Side-chain swaps in a nanobody modelled against a PqqD family protein

The surface that the nanobody covered on its target, a PqqD family protein, was made up mainly of helices and the loops beside them. It combined nonpolar side chains with polar and charged ones. All structures and outcomes here reflect a computer model's view of the interface, and none was measured in a laboratory.

Target sequence: MNYSKEDINKWKATHGDLFEISVEGKSCVLHKPTRQDLSYASVIKDPIKMSEVMLKQLWVAGDEEIKTNDELFMAVVAKMDEVLKVKEAEIKKL

Starting nanobody sequence: QVQLQESGGGLVQPGGSLRLSCAASGTTLNPIRVGWYRQAPGKERELVASISLGIVIKYAESVEGRFTISRDNVKNTLYLQMNSLKPEDTAMYYCRDEYTNSWGQGTQVTVSS

Structure prediction before any mutation:
């Protein structure tokens, strides 16, 4: 899919940082997980089901075939580590 | 709150192998992102290997092909199999449950001839 600059700017205003993941001419746009997204997914024991739920929670826009085609789904999930990284903080005792 | 305890470090010759374990207690390891980090004296801490969503594994380039991360959900334990060890792998190794912001105490790995 092609995403307009106007749509991307609107989505950034709502969600913050966005990530585009592409595979074989299909793509999607994901946002970073909120604490609620993390909490919801964390109770799911099956890694494949957890990945499915996380993809749906983070989904902003994209080719719906990614959600239903197993090969496209697994390819997109394999790139989600970058979306899931937590920023490192530093601590200083005053 | 998860509590983490590493074990399996030690002194080994170049080319040797070690298996690190990180036992979690208090609660289960968070399935979203867990990993192993290391810090050598005078250097910044670096990611060695991670598992995201229980199935997405990543390695630092310097260890790929030599190290294998795994987890055992029944034992609530994270592992790092380290093969073909090099002197450059000498460091304190820590496990981390990233989303609970929990670290273990570390286990020392020393690779020297």
């Amino acid at each position: 899919m092609n995403y307009s600059k106007e749509d991307i700017n609107k989505w950034k205003a709502t969600h913050g940082d966005l990530f585009e993941i592409s595979v074989e001419g299909k793509s999607c746009v994901l946002h970073k997980p909120t604490r609620q997204d993390l909490s919801y997914a964390s109770v799911i024991k099956d890694p494949i089901k957890m990945s499915e739920v996380m993809l749906k929670q983070l989904w902003v826009a994209g080719d719906e075939e990614i959600k239903t085609n197993d090969e496209l789904f697994m390819a997109v999930v394999a790139k989600m580590d970058e979306v899931l990284k937590v920023k490192e903080a530093e601590i200083k005792k005053l | 709150q998860v509590q983490l305890q590493e074990s399996g470090g030690g002194l080994v010759q170049p080319g040797g192998s070690l298996r690190l374990s990180c036992a979690a207690s208090g609660t289960t390891l968070n399935p979203i992102r867990v990993g192993w980090y290391r810090q050598a004296p005078g250097k910044e801490r670096e990611l060695v290997a991670s598992i995201s969503l229980g199935i997405v594994i990543k390695y630092a380039e310097s260890v790929e092909g030599r190290f294998t991360i795994s987890r055992d959900n029944v034992k609530n334990t994270l592992y790092l199999q380290m093969n073909s060890l090099k002197p450059e792998d000498t460091a304190m190794y820590y496990c981390r449950d990233e989303y609970t912001n929990s670290w273990g105490q570390g286990t020392q790995v020393t690779v020297s001839s």

Residues were numbered sequentially along each chain, without an antibody numbering scheme. Every swap was in the binder, mostly facing the target from its loops CDR1, CDR2 and CDR3. Each candidate was built on and compared with the parent, the best design up to that point, and its swaps were kept only if it improved on that parent.

The first candidate carried p.Leu29Tyr in CDR1, where the leucine had no stable contact with the target. Following this swap, the binder was predicted to bind more tightly, and it became the parent. Tyr29 made no stable contact either, and binder Pro31 drew away from target Ser42 and Met50, so the contacts did not explain the gain.

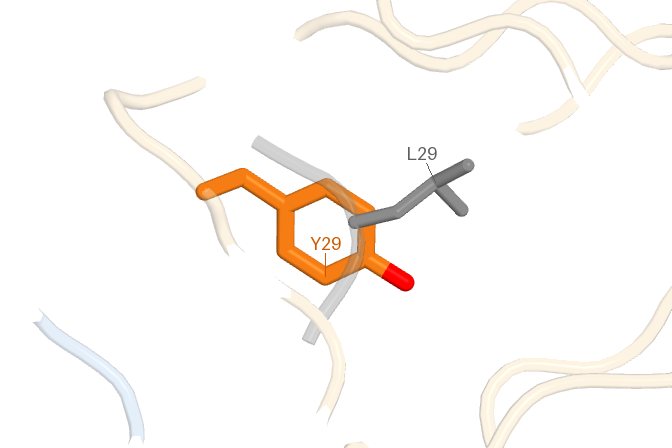
The p.Leu29Tyr site, with the old binder laid onto the new pose, the old side chain gray and the new one orange; target residues, blue in close-ups, are too distant to be drawn. These views use one predicted model apiece and draw its polar contacts as dashes; the discussion ignores those that don't recur across predictions.

The next candidate combined p.Arg33Lys, p.Val56Asn and p.Tyr99Glu. Arg33 had formed a salt bridge with target Asp81 and lain against Leu84 and Lys85, while Val56 touched target Val77 and Ala78. Tyr99 had rested on target Leu38 and Val86 and hydrogen-bonded to the Leu84 backbone. Together, the swaps reduced predicted binding. Lys33 kept only the salt bridge, Glu99 kept only the Leu38 contact, and Asn56 lost Val77 but hydrogen-bonded to the Ala78 backbone. Lost packing may have outweighed the new polar contacts, though no one swap could be blamed.

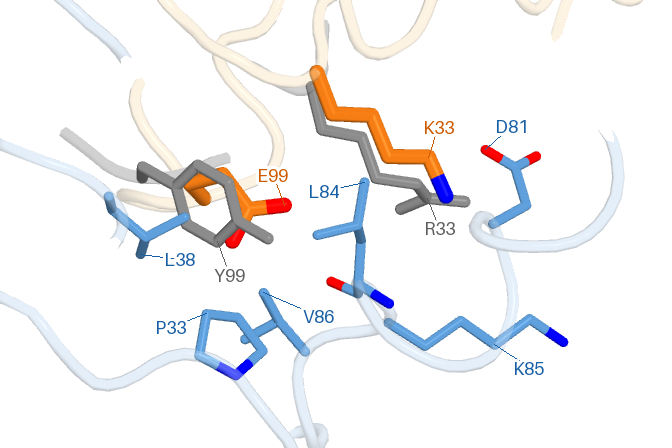
p.Tyr99Glu and p.Arg33Lys, with target Leu38, Asp81, Leu84, Lys85 and Val86.

In CDR3, p.Glu98Lys reversed the charge of a residue that lay against target Val86. With this swap, the modelled hold on the target was essentially unchanged, and the parent was retained. Lys98 only grazed Val86, while binder Lys58 gained a salt bridge with target Asp81. The sign of the charge at position 98 appeared to matter little.

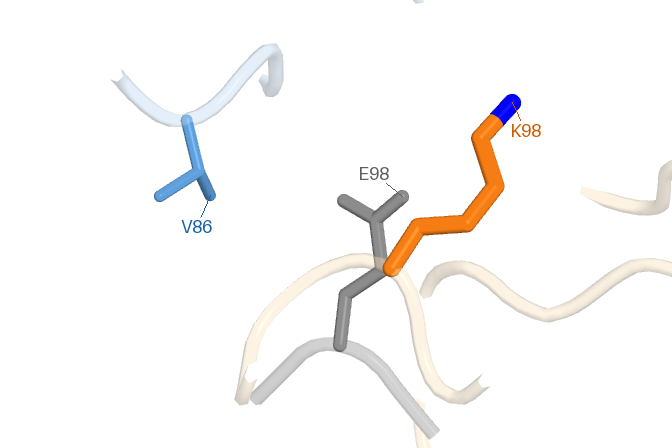
p.Glu98Lys beside target Val86.

The swap p.Ser50Tyr enlarged a CDR2 residue that had hardly reached target Asp81. The resulting binder was expected to bind less tightly. Tyr50 hydrogen-bonded to Asp81 and lay against it, but binder Lys58 lost that residue, and binder Leu53 lost target Met50 and Ser51. The ring may have made its contact at its neighbours' expense.

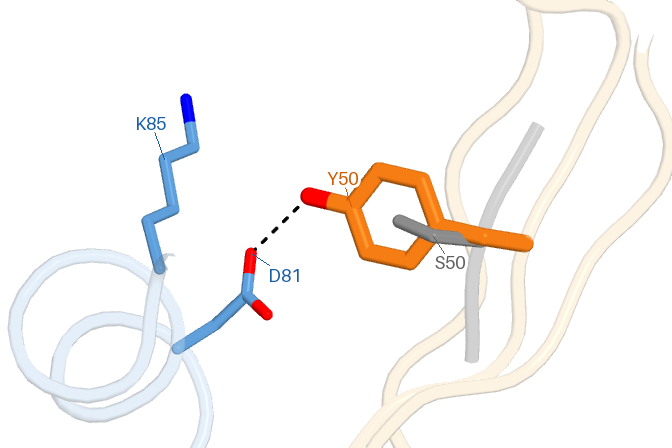
p.Ser50Tyr, with target Asp81 and Lys85.

Nearby, p.Lys58Asp replaced a lysine that rested against target Asp81. Its computed effect was to reduce binding. Asp58 put a negative charge close to that of Asp81, making repulsion the likely cause.

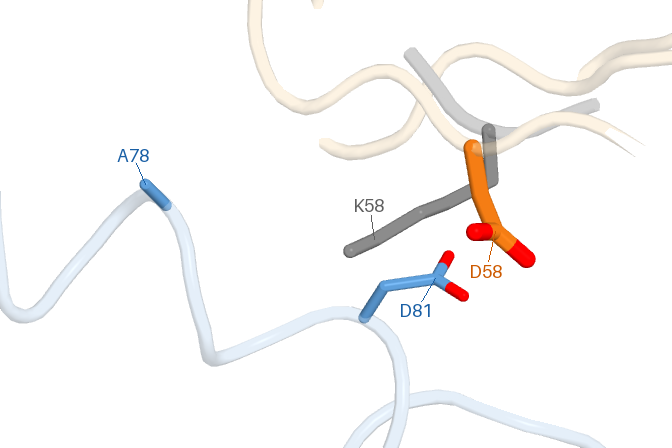
p.Lys58Asp, with target Ala78 and Asp81.

Binder Ser52, which hydrogen-bonded to target Asp81, was changed by p.Ser52Tyr. With tyrosine there, the predicted hold loosened. The model could not place the binder reliably, so new contacts could not be read. A large ring probably did not fit the space that the serine had occupied.

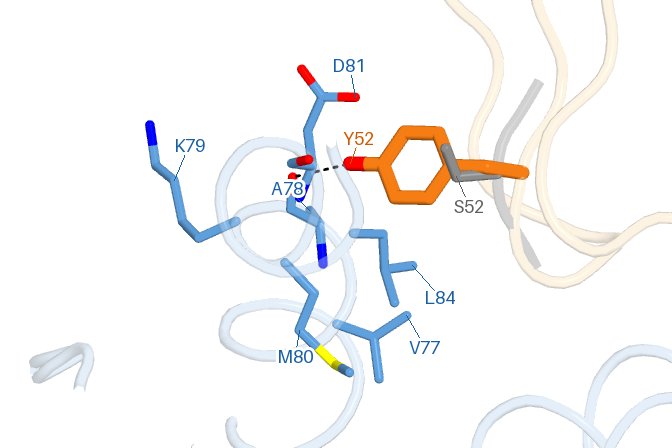
p.Ser52Tyr, with target Val77, Ala78, Met80, Asp81 and Leu84.

The swap p.Leu53Val shortened a CDR2 side chain that nestled among target Met50, Ser51, Met54, Met80 and Leu84. Following it, the binder was predicted to bind less tightly, and its position became uncertain. Valine is also nonpolar, but it branches closer to the backbone and probably could not reach as far into this methionine-rich patch.

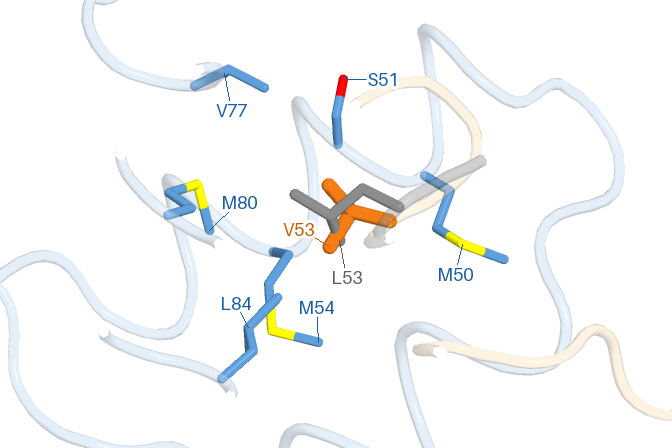
p.Leu53Val, with target Met50, Ser51, Met54, Met80 and Leu84.

A CDR1 candidate combined p.Asn30Ile, p.Ile32Thr and p.Arg33Ile. Asn30 had hydrogen-bonded to the backbone of target Ile44 and touched Lys45, Ile32 had lain against target Leu38, Ser42 and Met54, and Arg33 had paired with target Asp81. These swaps sharply reduced predicted binding and left no dependable pose. Isoleucine can supply neither a side-chain hydrogen bond nor a salt bridge, and threonine offers less nonpolar surface, so any of the three could have contributed.

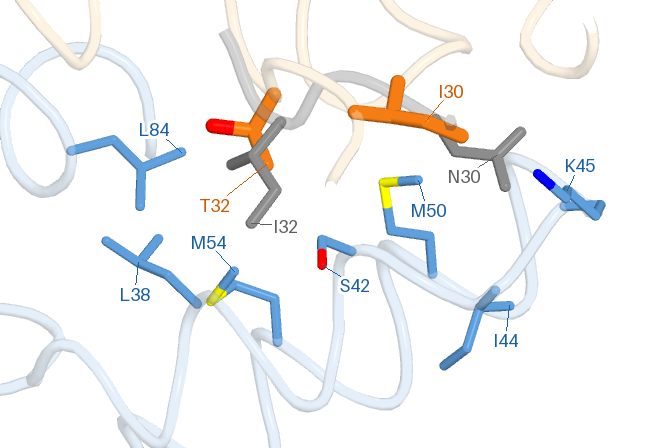
p.Asn30Ile and p.Ile32Thr, with target Leu38, Ser42, Ile44, Lys45 and Met54.

Another candidate joined p.Asn30His, p.Ser52Tyr and p.Val56Met. The original residues had contacted target Ile44 and Lys45, Asp81, and Val77 and Ala78, respectively. With these larger side chains, the modelled hold loosened greatly, and the binder had no settled placement. Because p.Ser52Tyr alone had cost less, the other swaps probably added to the loss, singly or together.

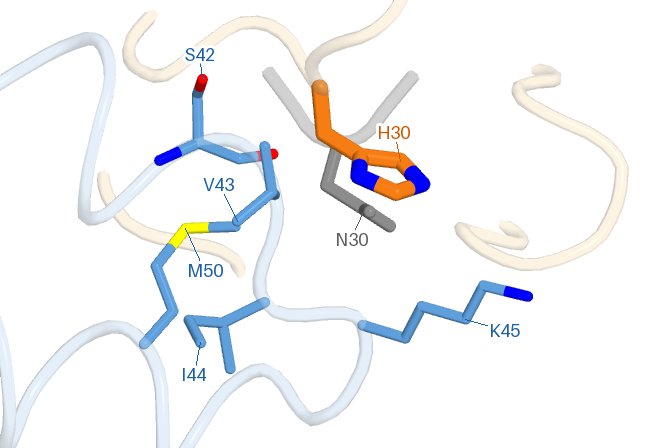
p.Asn30His, with target Ser42, Val43, Ile44, Lys45 and Met50.

The swaps p.Ile32Thr, p.Ile55Thr and p.Tyr99Val spanned all three loops. Ile32 had touched target Leu38, Ser42 and Met54, Ile55 had touched Pro47 and Val77, and Tyr99 had covered Leu38 and Val86. This binder was expected to bind far less tightly. Its pose was unreliable, but each replacement was smaller, suggesting a combined loss of nonpolar packing.

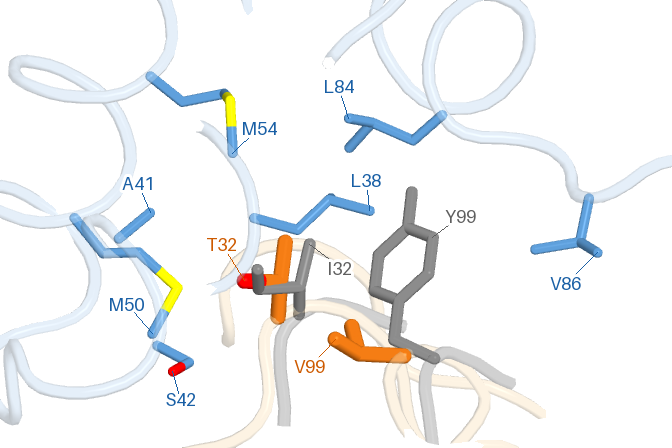
p.Ile32Thr and p.Tyr99Val, with target Leu38, Ser42, Met54, Leu84 and Val86.

Next came p.Pro31Met, p.Ile55Arg and p.Glu98Ser. Pro31 had only brushed target Met50, whereas Ile55 rested on Pro47 and Val77, and Glu98 on Val86. The combination greatly reduced computed binding and gave no trustworthy pose. A charged arginine facing nonpolar residues was a plausible cause, although it was not tested alone.

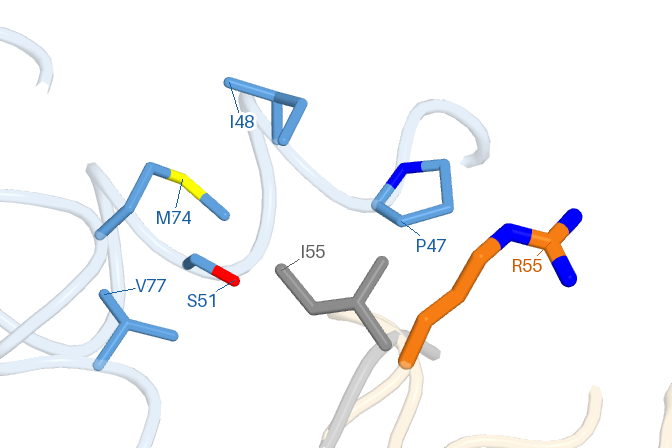
p.Ile55Arg, with the variant laid onto the earlier design's pose, near target Pro47, Ile48, Met74 and Val77.

The swap p.Ser50Ile returned to the serine at the fringe of target Asp81. With isoleucine there, the predicted hold tightened, and this candidate, which retained Tyr29, became the parent. Ile50 likewise hardly reached Asp81. Binder Asn30 gained a backbone hydrogen bond with target Ser42, but that bond had also appeared in unsuccessful candidates. Isoleucine may have supported the CDR2 region without the bulk of tyrosine, though the contacts did not establish this.

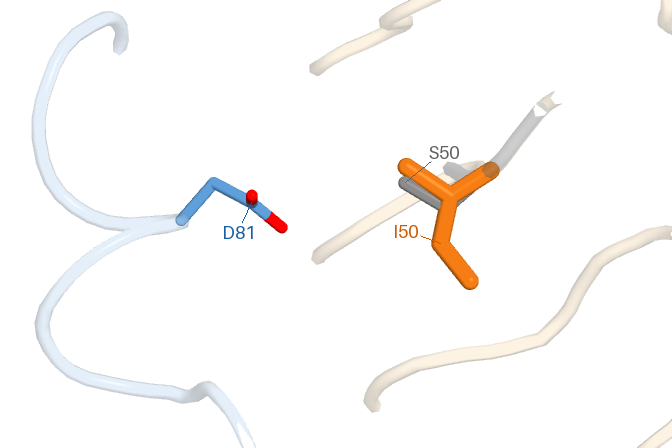
p.Ser50Ile beside target Asp81.

The following candidate carried p.Tyr29Phe, p.Leu53Met and p.Tyr99Leu. In the new parent, Tyr29 touched target Ser42, Leu53 occupied the methionine-rich patch, and Tyr99 contacted Leu38, Val86 and the Leu84 backbone. After these swaps, the binder was predicted to bind less tightly. Phe29 had no lasting contact, Met53 lost target Met50, and Leu99 kept only Leu38. The changes were chemically mild, but their losses may have added up.

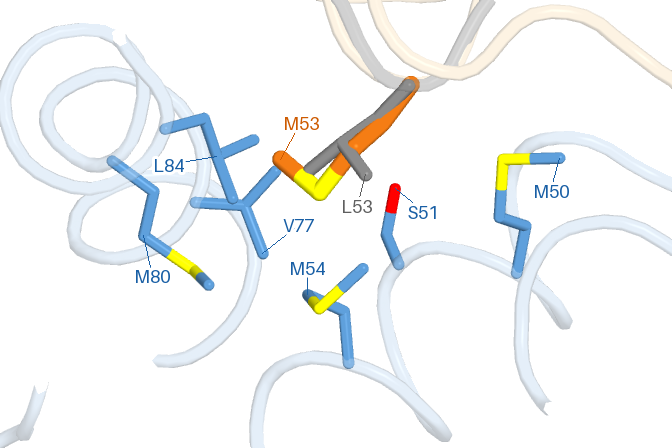
p.Leu53Met, with target Met50, Ser51, Met54, Met80 and Leu84.

The swap p.Glu98Tyr replaced a glutamate that by then only skimmed target Val86. Its modelled effect was to reduce binding. Tyr98 made no closer contact, and binder Ser52 no longer packed against target Asp81. The ring apparently added bulk without useful packing.

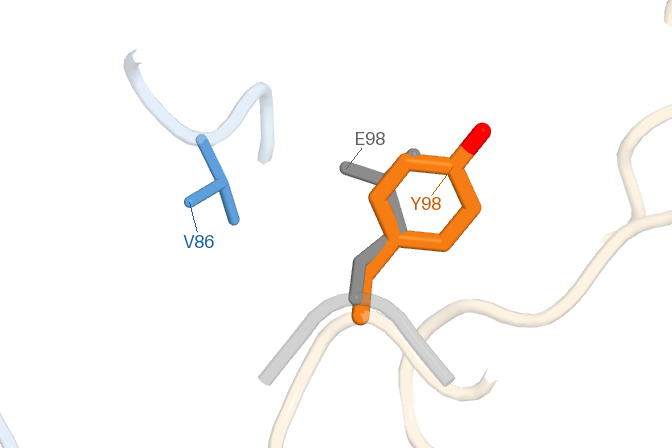
p.Glu98Tyr beside target Val86.

Another candidate combined p.Ile32His, p.Glu98Ser and p.Tyr99Arg. Ile32 had sat among target Leu38, Ala41, Ser42, Met50, Met54 and Leu84. Glu98 had grazed target Val86, and Tyr99 had covered Leu38 and Val86. With these swaps, the expected hold loosened greatly, and the pose was unresolved. Histidine and arginine probably suited these largely nonpolar surroundings poorly, but their effects could not be separated.

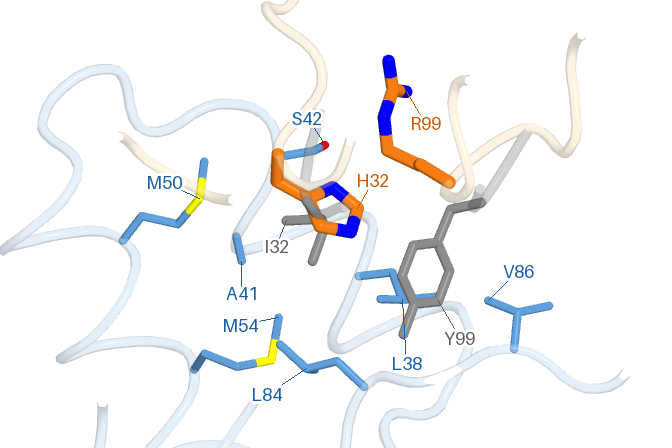
p.Ile32His and p.Tyr99Arg, with the variant laid onto the earlier design's pose, near target Leu38, Met50, Met54, Leu84 and Val86.

The swap p.Leu53Lys changed the leucine lying among target Met50, Ser51, Met54, Met80 and Leu84. Following it, the binder was predicted to bind far less tightly and could not be placed with confidence. Burying a charge is costly, which probably explains why lysine fared worse than valine had.

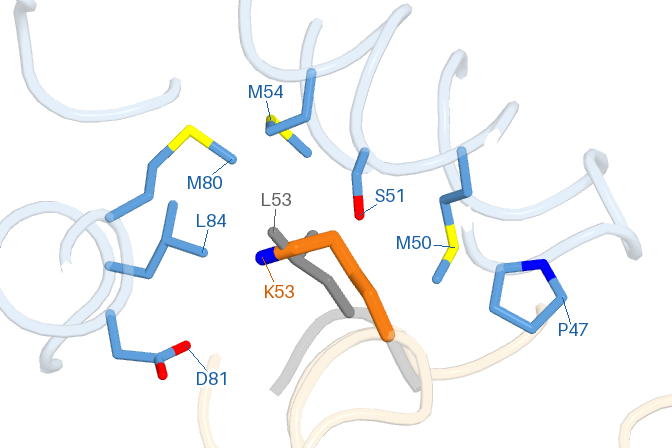
p.Leu53Lys, with target Met50, Ser51, Met54, Met80 and Leu84.

In CDR1, p.Tyr29Lys replaced the tyrosine resting on target Ser42. This swap boosted predicted binding and joined Ile50 in the new parent. Lys29 kept the Ser42 contact and added a hydrogen bond to target Ser39. A long, flexible side chain with a polar tip appeared to suit this serine-bearing edge.

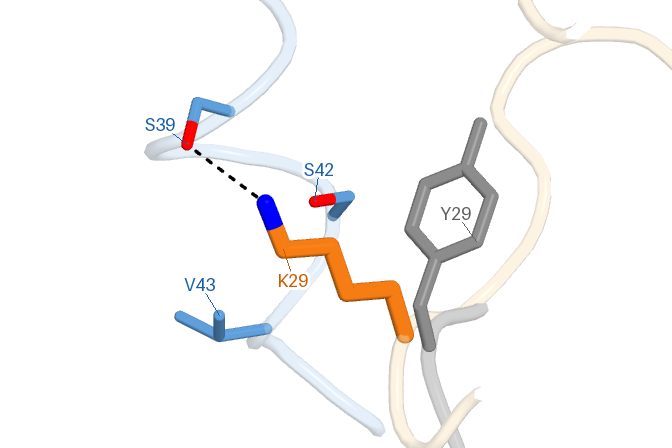
p.Tyr29Lys, with target Ser39, Ser42 and Val43.

The next candidate combined p.Pro31Ile, p.Val34Met and p.Glu98Val. Pro31 and Glu98 had only brushed target Met50 and Val86, respectively, and Val34 had no stable target contact. With these swaps, the computed hold tightened, and all three were carried forward. Val98 packed against Val86, while Ile31 stayed marginal and Met34 remained out of contact. Elsewhere, binder Asn30 settled against target Ile44 and Lys45, and binder Val56 against Asp81, although Ser52 lost its hydrogen bond to Asp81 and Ile32 lost Leu84. The valine pairing was a plausible contributor, but no swap could be credited alone.

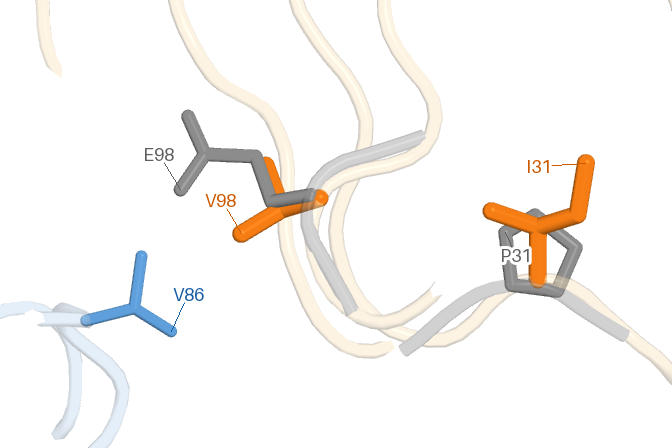
p.Glu98Val and p.Pro31Ile, with target Val86.

A further candidate carried p.Asn30Leu, p.Arg96Ser and p.Tyr99Asp. Asn30 had hydrogen-bonded to the backbone of target Ser42 and Ile44, Arg96 had formed a salt bridge with target Glu88, and Tyr99 had contacted Leu38, Val86 and the Leu84 backbone. Following these swaps, the binder was predicted to bind far less tightly, with no reliable pose. The joint loss of side-chain hydrogen bonding, a charge pair and an aromatic ring was the likely reason.

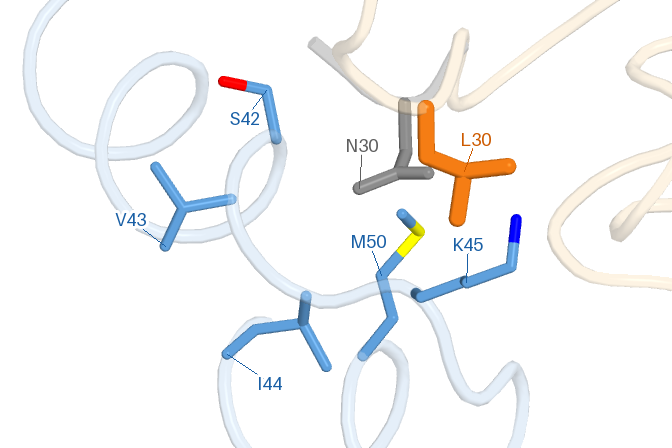
p.Asn30Leu, with the variant laid onto the earlier design's pose, near target Ser42, Ile44 and Lys45.

The best design overall therefore carried p.Leu29Lys, p.Pro31Ile, p.Val34Met, p.Ser50Ile and p.Glu98Val relative to the start. It was predicted to bind far more tightly than the starting nanobody, and its interface was modelled with confidence. The hydrogen bond from its Lys29 to target Ser39 was no longer evident, although the Ser42 contact remained.

Final nanobody sequence: QVQLQESGGGLVQPGGSLRLSCAASGTTKNIIRMGWYRQAPGKERELVAIISLGIVIKYAESVEGRFTISRDNVKNTLYLQMNSLKPEDTAMYYCRDVYTNSWGQGTQVTVSS

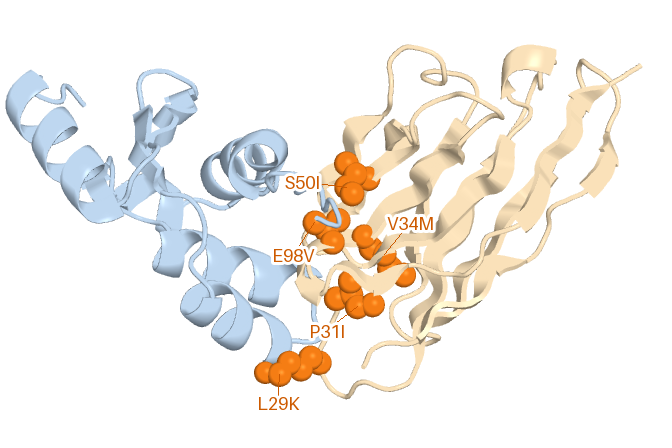
The whole final complex, with the target pale blue, the binder pale orange and the side chains that differ from the start shown as orange spheres.

Overall, the predictions favored a nonpolar centre ringed by polar contacts. Binder Leu53 and Ile32 covered the patch around target Met50 and Met54, Ile55 and Val56 met target Val77, and Val98 and Tyr99 met target Val86, with the tyrosine also reaching Leu38. Around them, binder Asn30 hydrogen-bonded to the target backbone at Ser42 and Ile44, while Arg33 and Arg96 paired with target Asp81 and Glu88. Leucine at position 53 was supported by single swaps, whereas the evidence for the others came from their contacts and from combined changes.

The predictions also favored keeping those residues while adjusting the margins, with lysine at binder position 29 and isoleucine at 50. They disfavored a shorter or charged side chain at 53, an acid at 58 beside target Asp81, and tyrosine at 50, 52 or 98. Combinations that put smaller or more polar residues at 32, 55 or 99 also fared poorly.